Engineer: What is the target?

Analyst: An acetyltransferase of the GNAT family from Pseudovibrio, possibly one domain of the full protein. The site spans helices, strands and loops, with aromatic side chains among charged ones.

Engineer: The target sequence is: MFENFQLTELACKTECTALCDTILSELPGWFGPYDVYKDYLENVKTRPVFIAQAGGEKLGLMALTQTSHACVDIHLLAIRSEHHGKGIGRAFVELAKRYARDCGATYLTVKTLGPSHENAEYAKTRKFYASVGFEPLEEFIDFWGKDVPMLLQCQRIG

The starting minibinder, our first baseline, is: MKIEEILKELEKASGSSEKVRELARKFLEKMSLEEIEELDKEVDEGYELYLNAMFGGYPISSPNTESMKKWNKFVWTIKDVIEEFLEKKRKES

The predicted pose of the binder on its target:
């Protein structure tokens, strides 16, 4: 499976939003007026989006944004849960590095849920990013609101 | 009134923390301690399920900050009122 997947840029924004919607559609629908994942549906319309595929099956997507002349941020990286552990995330990060270099950027960043909100699942995400070269810079305790801290992680390209 | 109906009514007022707080107080005033404890549990579980959907199960999700803050404020407005009434009702028992 993971030896046979391909990463490609997906230029069709209708397909980008459909895939993003599929991957993120597990949000509890009764609990809040703001479907935060819908912001991702809008954001993928205006950002470069890359997908992972095997045999026509879409395994995940990544959206990037250049936040300054020096920095590219991984805005969204989502891999379908049945395809975790197959090297797809690492391949996406390597693609993000190449993209950042081609843009003339020096840094690649990502934002994750910070460790002040204790949860074993979120710790796995932070561990993944450490394994592919990111280092934590700072935790912003109330970045997304009360009890939703953000850990800013960074790596130098090159 | 069922918990689901209460939460849907609160959602209709979500554009104003003051209106959410006022409406939540009206609902909770009419509820028993046991009903408020059940609502508290449902809200806590929903909060963690939402965070898991946004941050768990995938390598990352980086939600839009403004939308996340608005959702967070709505939830914590409700949680604060629940805590207020749990204290009130427990003193009365």
């Amino acid at each position: 499976m993971f030896e046979n997947f391909q990463l490609t840029e997906l230029a069709c924004k209708t397909e980008c939003t459909a895939l993003c919607d599929t991957i993120l559609s597990e949000l509890p629908g009764w609990f809040g007026p703001y479907d935060v994942y819908k912001d991702y549906l809008e954001n993928v319309k205006t950002r470069p989006v890359f997908i992972a595929q095997a045999g026509g099956e879409k395994l995940g997507l990544m959206a990037l944004t250049q936040t300054s002349h020096a920095c590219v941020d991984i805005h969204l990286l989502a891999i379908r849960s049945e395809h975790h552990g197959k090297g797809i995330g690492r391949a996406f990060v390597e693609l993000a590095k190449r993209y950042a270099r081609d843009c003339g950027a020096t840094y690649l960043t990502v934002k994750t849920l910070g460790p002040s909100h204790e949860n074993a699942e979120y710790a796995k995400t932070r561990k993944f990013y450490a394994s592919v070269g990111f280092e934590p810079l700072e935790e912003f305790i109330d970045f997304w609101g009360k009890d939703v801290p953000m850990l800013l992680q960074c790596q130098r390209i090159g | 009134m069922k918990i689901e109906e209460i939460l849907k009514e609160l959602e209709k007022a979500s554009g104003s923390s003051e209106k959410v707080r006022e409406l939540a107080r009206k609902f909770l005033e009419k509820m028993s301690l046991e009903e408020i404890e059940e609502l508290d549990k449902e809200v806590d579980e929903g909060y963690e399920l939402y965070l898991n959907a946004m941050f768990g199960g995938y390598p990352i999700s980086s939600p839009n900050t403004e939308s996340m803050k608005k959702w967070n404020k709505f939830v914590w407005t409700i949680k604060d009122v629940i805590e207020e009434f749990l204290e009130k009702k427990r003193k009365e028992s």

Analyst: Every structure and binding verdict here is computed from a model of the interface, and none is measured.

Engineer: The first step is L51P. The binder's L51, in helix 3, rests against the target's V148. Would you expect proline to help engagement?

Analyst: No, it should hinder it severely, and the model finds no reliable placement for the binder. Proline lacks the backbone NH that a helix needs, so it probably distorts helix 3.

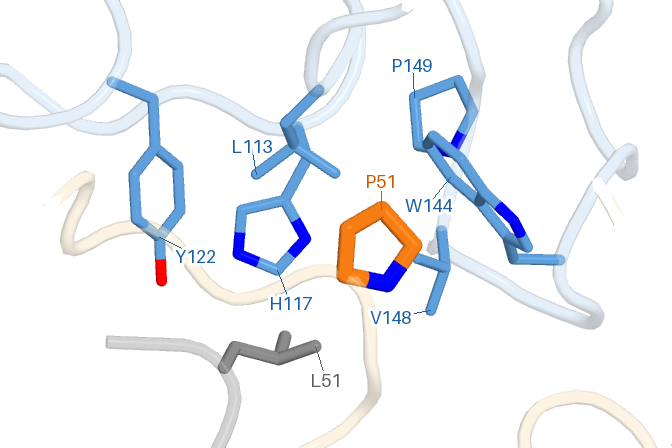
L51P laid onto the earlier design's pose near the target's H117 and V148, with the old side chain gray, the new one orange and target residues blue. Each close-up shows one of several predicted models, with close polar atoms joined by dashes; only those that persist from model to model count as bonds in the text.

Engineer: The binder's loop residue S62 hydrogen-bonds through its backbone to the target's Y40. Does S62A improve the fit?

Analyst: Predicted binding is about unchanged, so serine stays. A62 lies against the target's W144 and makes a backbone hydrogen bond with K111. The loop seems to trade one set of contacts for a comparable one.

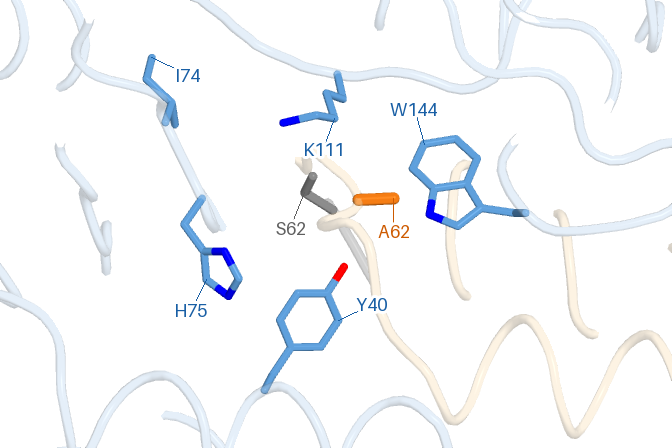
S62A with the target's Y40, K111 and W144.

Engineer: Next, E11Q comes with L51P. The binder's E11, in helix 1, touches the target's G32 and P33, while L51 meets V148. Would dropping this pair mean missing a better binder?

Analyst: No, predicted binding declines sharply, with no trustworthy arrangement of the complex. L51P does that by itself, so we learn little about glutamine.

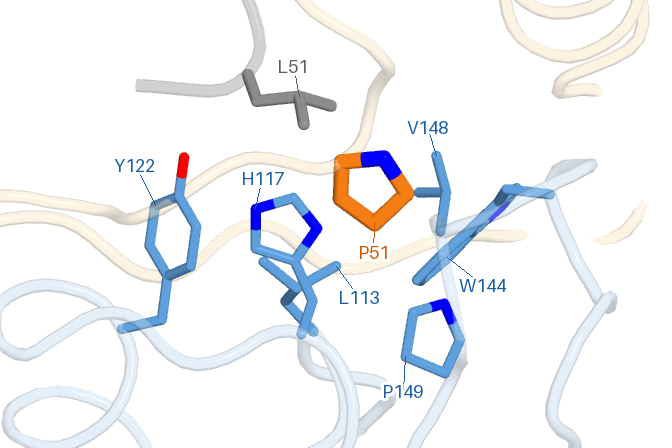
L51P laid onto the earlier design's pose, near the target's H117 and V148.

Engineer: The binder's W76, in helix 4, leans on the target's K146 and hydrogen-bonds to its backbone. Should W76K help?

Analyst: No, it should hinder engagement greatly. K76 forms a salt bridge with the target's D147, but the K146 contacts go, as does the bond from the binder's Y47 to D147. An exposed charge pair is probably poor compensation for a broad ring that also donates a hydrogen bond.

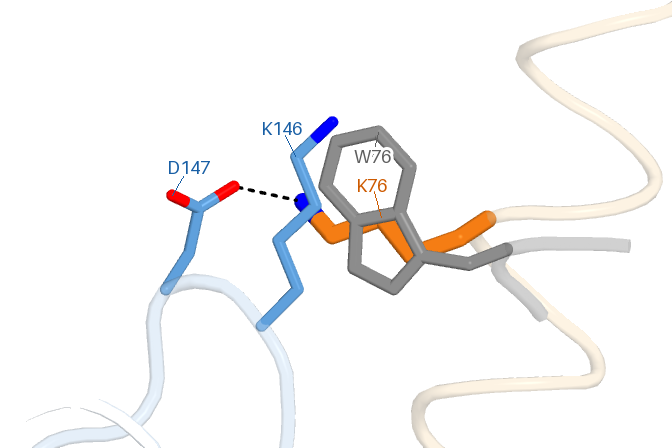
W76K with the target's K146 and D147.

Engineer: Do L51F and W76R together improve complementarity? They replace the binder residues touching the target's V148 and K146.

Analyst: No, modelled binding is far worse, and the binder's position is too uncertain to read contacts from. Losing tryptophan again is a plausible cause, but this step cannot separate the replacements.

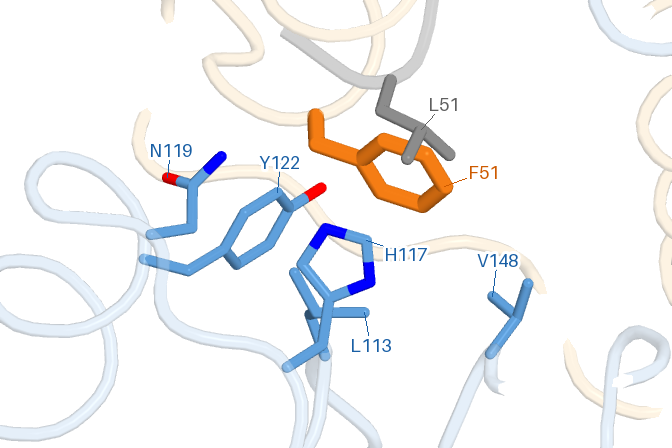
L51F with the target's L113, H117 and V148.

Engineer: The binder's loop residue P59 sits against the target's L77, I79 and F128. If I skip P59F, do I miss a better binder?

Analyst: Yes, it is predicted to bind better and becomes the baseline. F59 reaches the target's L24, L76 and A78 instead, and the binder's E48 and N52 gain contacts with the target's Y122. The larger ring likely fills this hydrophobic patch more completely.

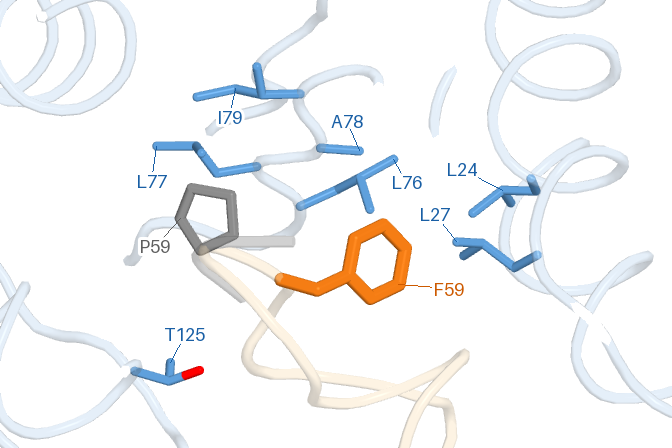
P59F with the target's L24, L76, A78 and I79.

Engineer: Now Y47F with T65P. The binder's Y47, in helix 3, hydrogen-bonds to the target's D147 and K146 backbone, and T65 only grazes F143 and W144. Would you expect the pair to help?

Analyst: Yes, it should, and both carry forward. F47 lies against the target's D147 and V148, P65 meets F143, and the binder's L51 gains contact with H117. The tyrosine hydroxyl appears dispensable, and proline is often tolerated at the start of a helix, as here in helix 4. Neither replacement can take the credit alone.

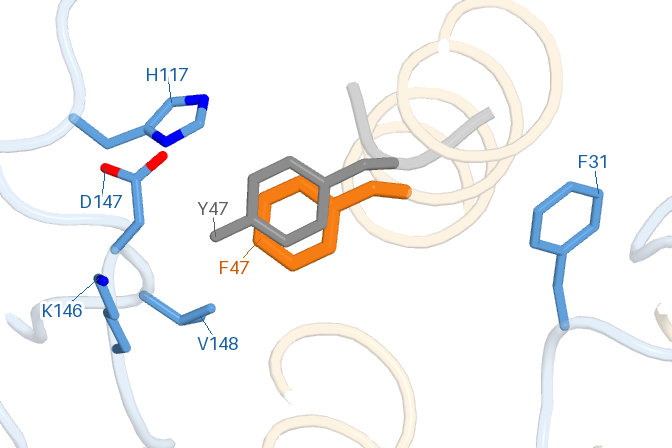
Y47F with the target's K146, D147 and V148.

Engineer: The binder's G46, in helix 3, just brushes the target's F31. Does G46R improve the interface?

Analyst: Yes, predicted binding improves, giving a new baseline. R46 lies against F31, and the binder's L7 shifts from the target's W30 to F31. Arginine's long side chain can cover an aromatic ring, and replacing glycine may also steady the helix.

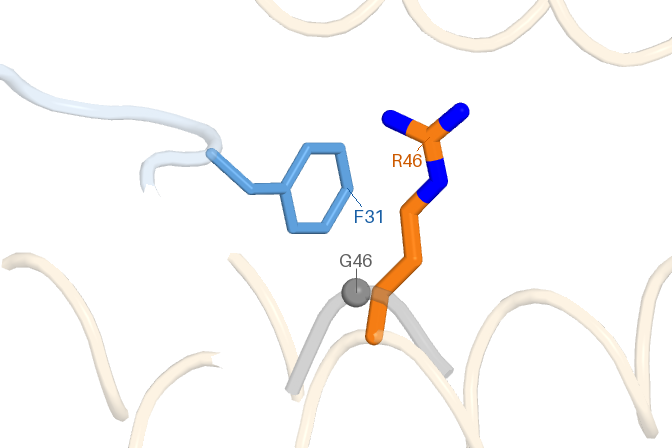
G46R with the target's F31.

Engineer: Next are E11V and S67G. The binder's E11 now touches the target's F31 and G32, while S67, in helix 4, contacts D35 and V36 and hydrogen-bonds to D39. Would I regret dropping them?

Analyst: No, expected binding falls steeply. V11 keeps the same neighbours, but G67 loses serine's contacts and only skims the target's Y34. That makes position 67 the likelier cause, though both new residues are also poorer helix formers.

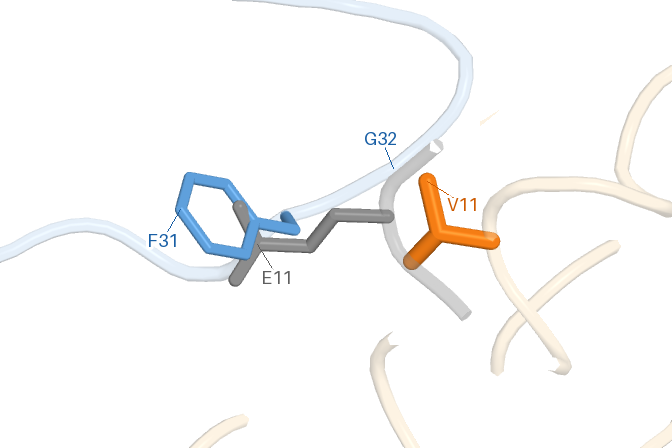
E11V with the target's F31 and G32.

Engineer: Should E11R alone help, at that same contact with the target's F31 and G32?

Analyst: No, it should hinder engagement. R11 keeps G32 but leaves F31, and the binder's W71 loses its hydrogen bond to the F31 backbone. The replacement seems to disturb how the binder sits around this target loop.

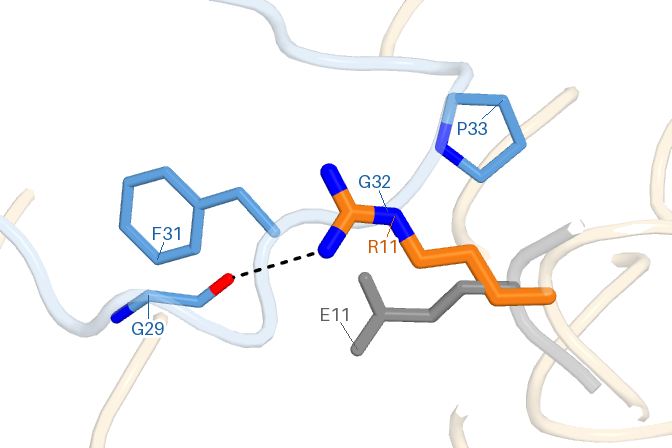
E11R with the target's F31, G32 and P33.

Engineer: The binder's F55, in helix 3, contacts the target's L113, Y122 and W144, with a backbone bond to T125. Its loop residue Y58 rests on I79 and F128. Do F55I and Y58E improve the fit?

Analyst: No, modelled binding worsens. I55 retains only the target's Y122, and E58 moves to S81 and H84, bonding to the latter through its backbone. Both replacements remove a ring from hydrophobic surroundings, so either could be responsible.

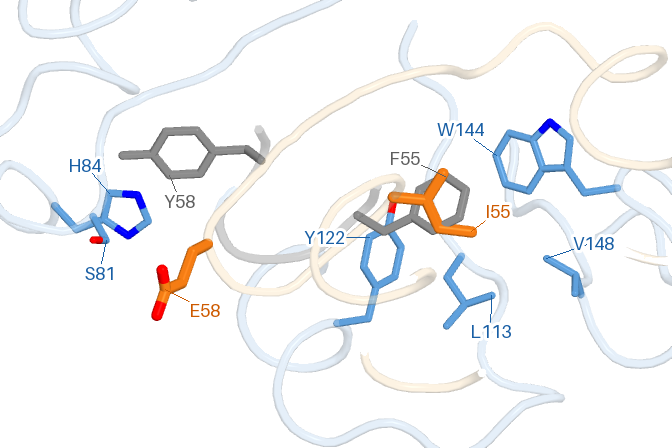
F55I and Y58E, with the old binder laid onto the new pose, near the target's H84, L113, Y122 and W144.

Engineer: The binder's L7, in helix 1, touches the target's F31. Would leaving out L7D cost us a better binder?

Analyst: No, predicted binding declines. D7 still touches F31 and hydrogen-bonds to its backbone, but the binder's R46 and V75 lose contact with that residue. A carboxylate probably suits this nonpolar cluster less well than leucine does.

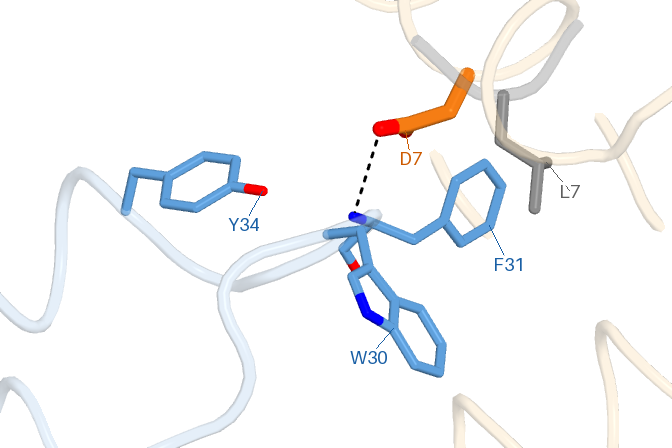
L7D with the target's W30, F31 and Y34.

Engineer: The binder's L49, in helix 3, makes only glancing contact with the target's P28 and G29. Would you expect L49D to help?

Analyst: No, engagement looks about the same in the model, and leucine stays. D49 is just as loosely associated with those residues. At the rim of the interface, its charge can probably stay in water.

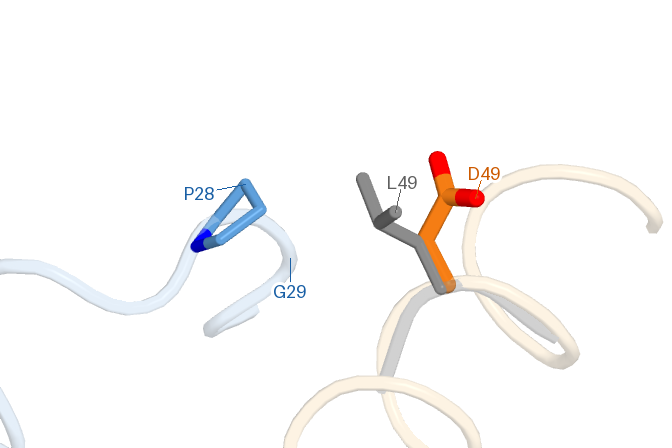
L49D with the target's P28 and G29.

Engineer: Then Y58S with K70E. The binder's Y58 covers the target's I79 and F128, while K70, in helix 4, touches P33 and forms a salt bridge with D35. Does complementarity improve?

Analyst: No, computed binding is much worse. S58 is left with a backbone hydrogen bond to the target's I79, and E70 turns to Y34. Losing the ring and putting a negative charge near D35 are both plausible costs, and their shares are unknown.

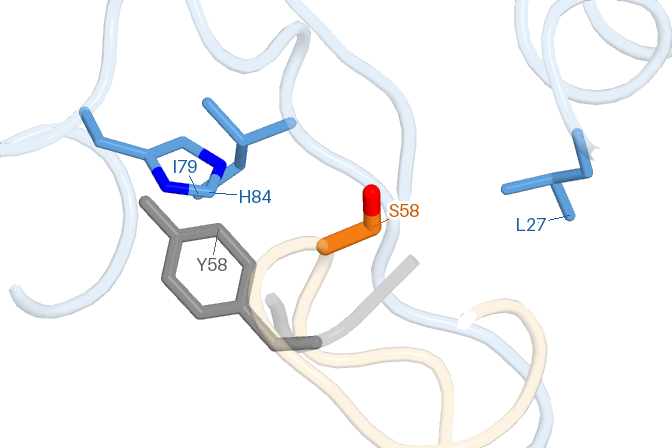
Y58S, with the old binder laid onto the new pose, near the target's L27, I79 and H84.

Engineer: The binder's loop residue G56 lightly touches the target's Y122 and T125, and P65 rests on F143. Would dropping G56S with P65F mean missing a gain?

Analyst: No, the pair is predicted to bind far worse. S56 presses against the target's E121 and Y122, and F65 still meets F143. The binder's F55 loses Y122, and its P63 loses a backbone bond to W144. Either replacement might reshape the loop running between them.

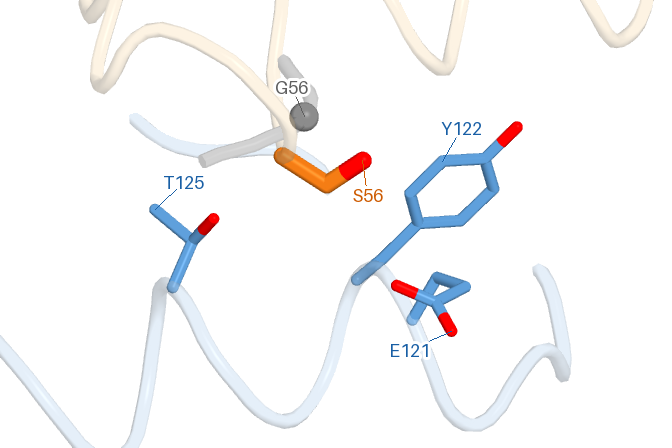
G56S with the target's E121, Y122 and T125.

Engineer: Should L51F help by itself? The binder's L51 now sits against the target's H117 and V148.

Analyst: No, it should hinder engagement badly. F51 adds the target's L113, but the binder's F47 loses V148 and its N52 loses a backbone bond to Y122. The ring probably crowds its neighbours. With proline also faring poorly, this spot seems to need a medium-sized side chain that suits a helix.

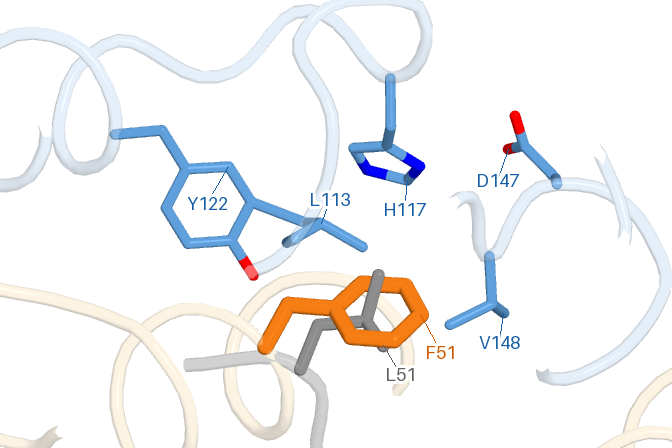
L51F with the target's L113, H117 and V148.

Engineer: The binder's S14, in helix 1, touches the target's P33. Does S14H improve the fit?

Analyst: No, predicted binding worsens. H14 finds no lasting partner, and the binder's L7 loses the target's F31. A small residue may fit better here, though that doesn't explain why the binder's distant E48 also loses its bond to Y122.

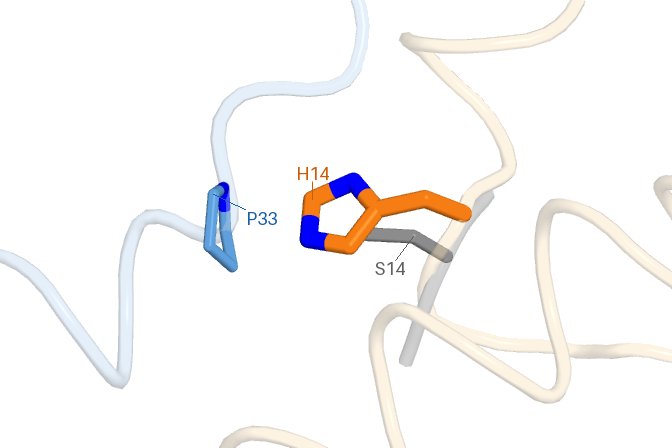
S14H with the target's P33.

Engineer: Which design comes out best overall?

Analyst: The one carrying G46R, Y47F, P59F and T65P. It is predicted to bind far better than the start, and its interface is modelled with confidence.

Its sequence is: MKIEEILKELEKASGSSEKVRELARKFLEKMSLEEIEELDKEVDERFELYLNAMFGGYFISSPNPESMKKWNKFVWTIKDVIEEFLEKKRKES

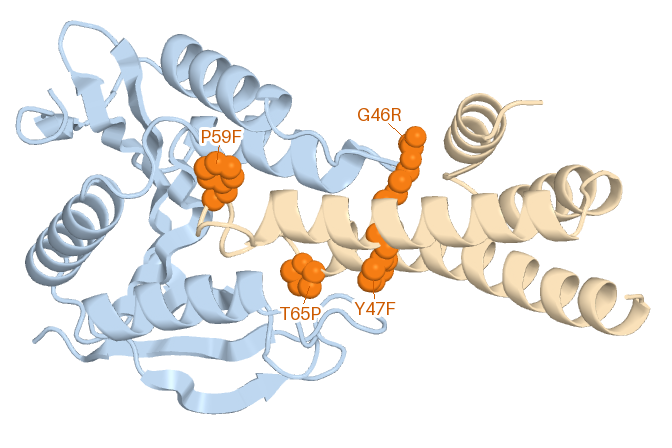
The whole final complex, with the target pale blue, the binder pale orange and the side chains that differ from the start as orange spheres.

Engineer: So what does this target want from a binder?

Analyst: The predictions favor nonpolar coverage supported by hydrogen bonds. That means the binder's L7 and R46 around the target's F31, F59 against L27, A78 and I79, L51 beside H117 and V148, and W76 along K146. They also favor keeping E11 and a small residue at binder position 14.

Less certainly, because these change only in pairs, they favor rings at binder positions 47, 55 and 58, glycine at 56 and proline at 65. The same goes for S67 and K70, which face the target's acidic D39 and D35.

Binder positions 49 and 62 tolerate the replacements tried. The predictions argue against proline or a bulky ring at 51, a negative charge at 7, and trading the tryptophan at 76 for a salt bridge.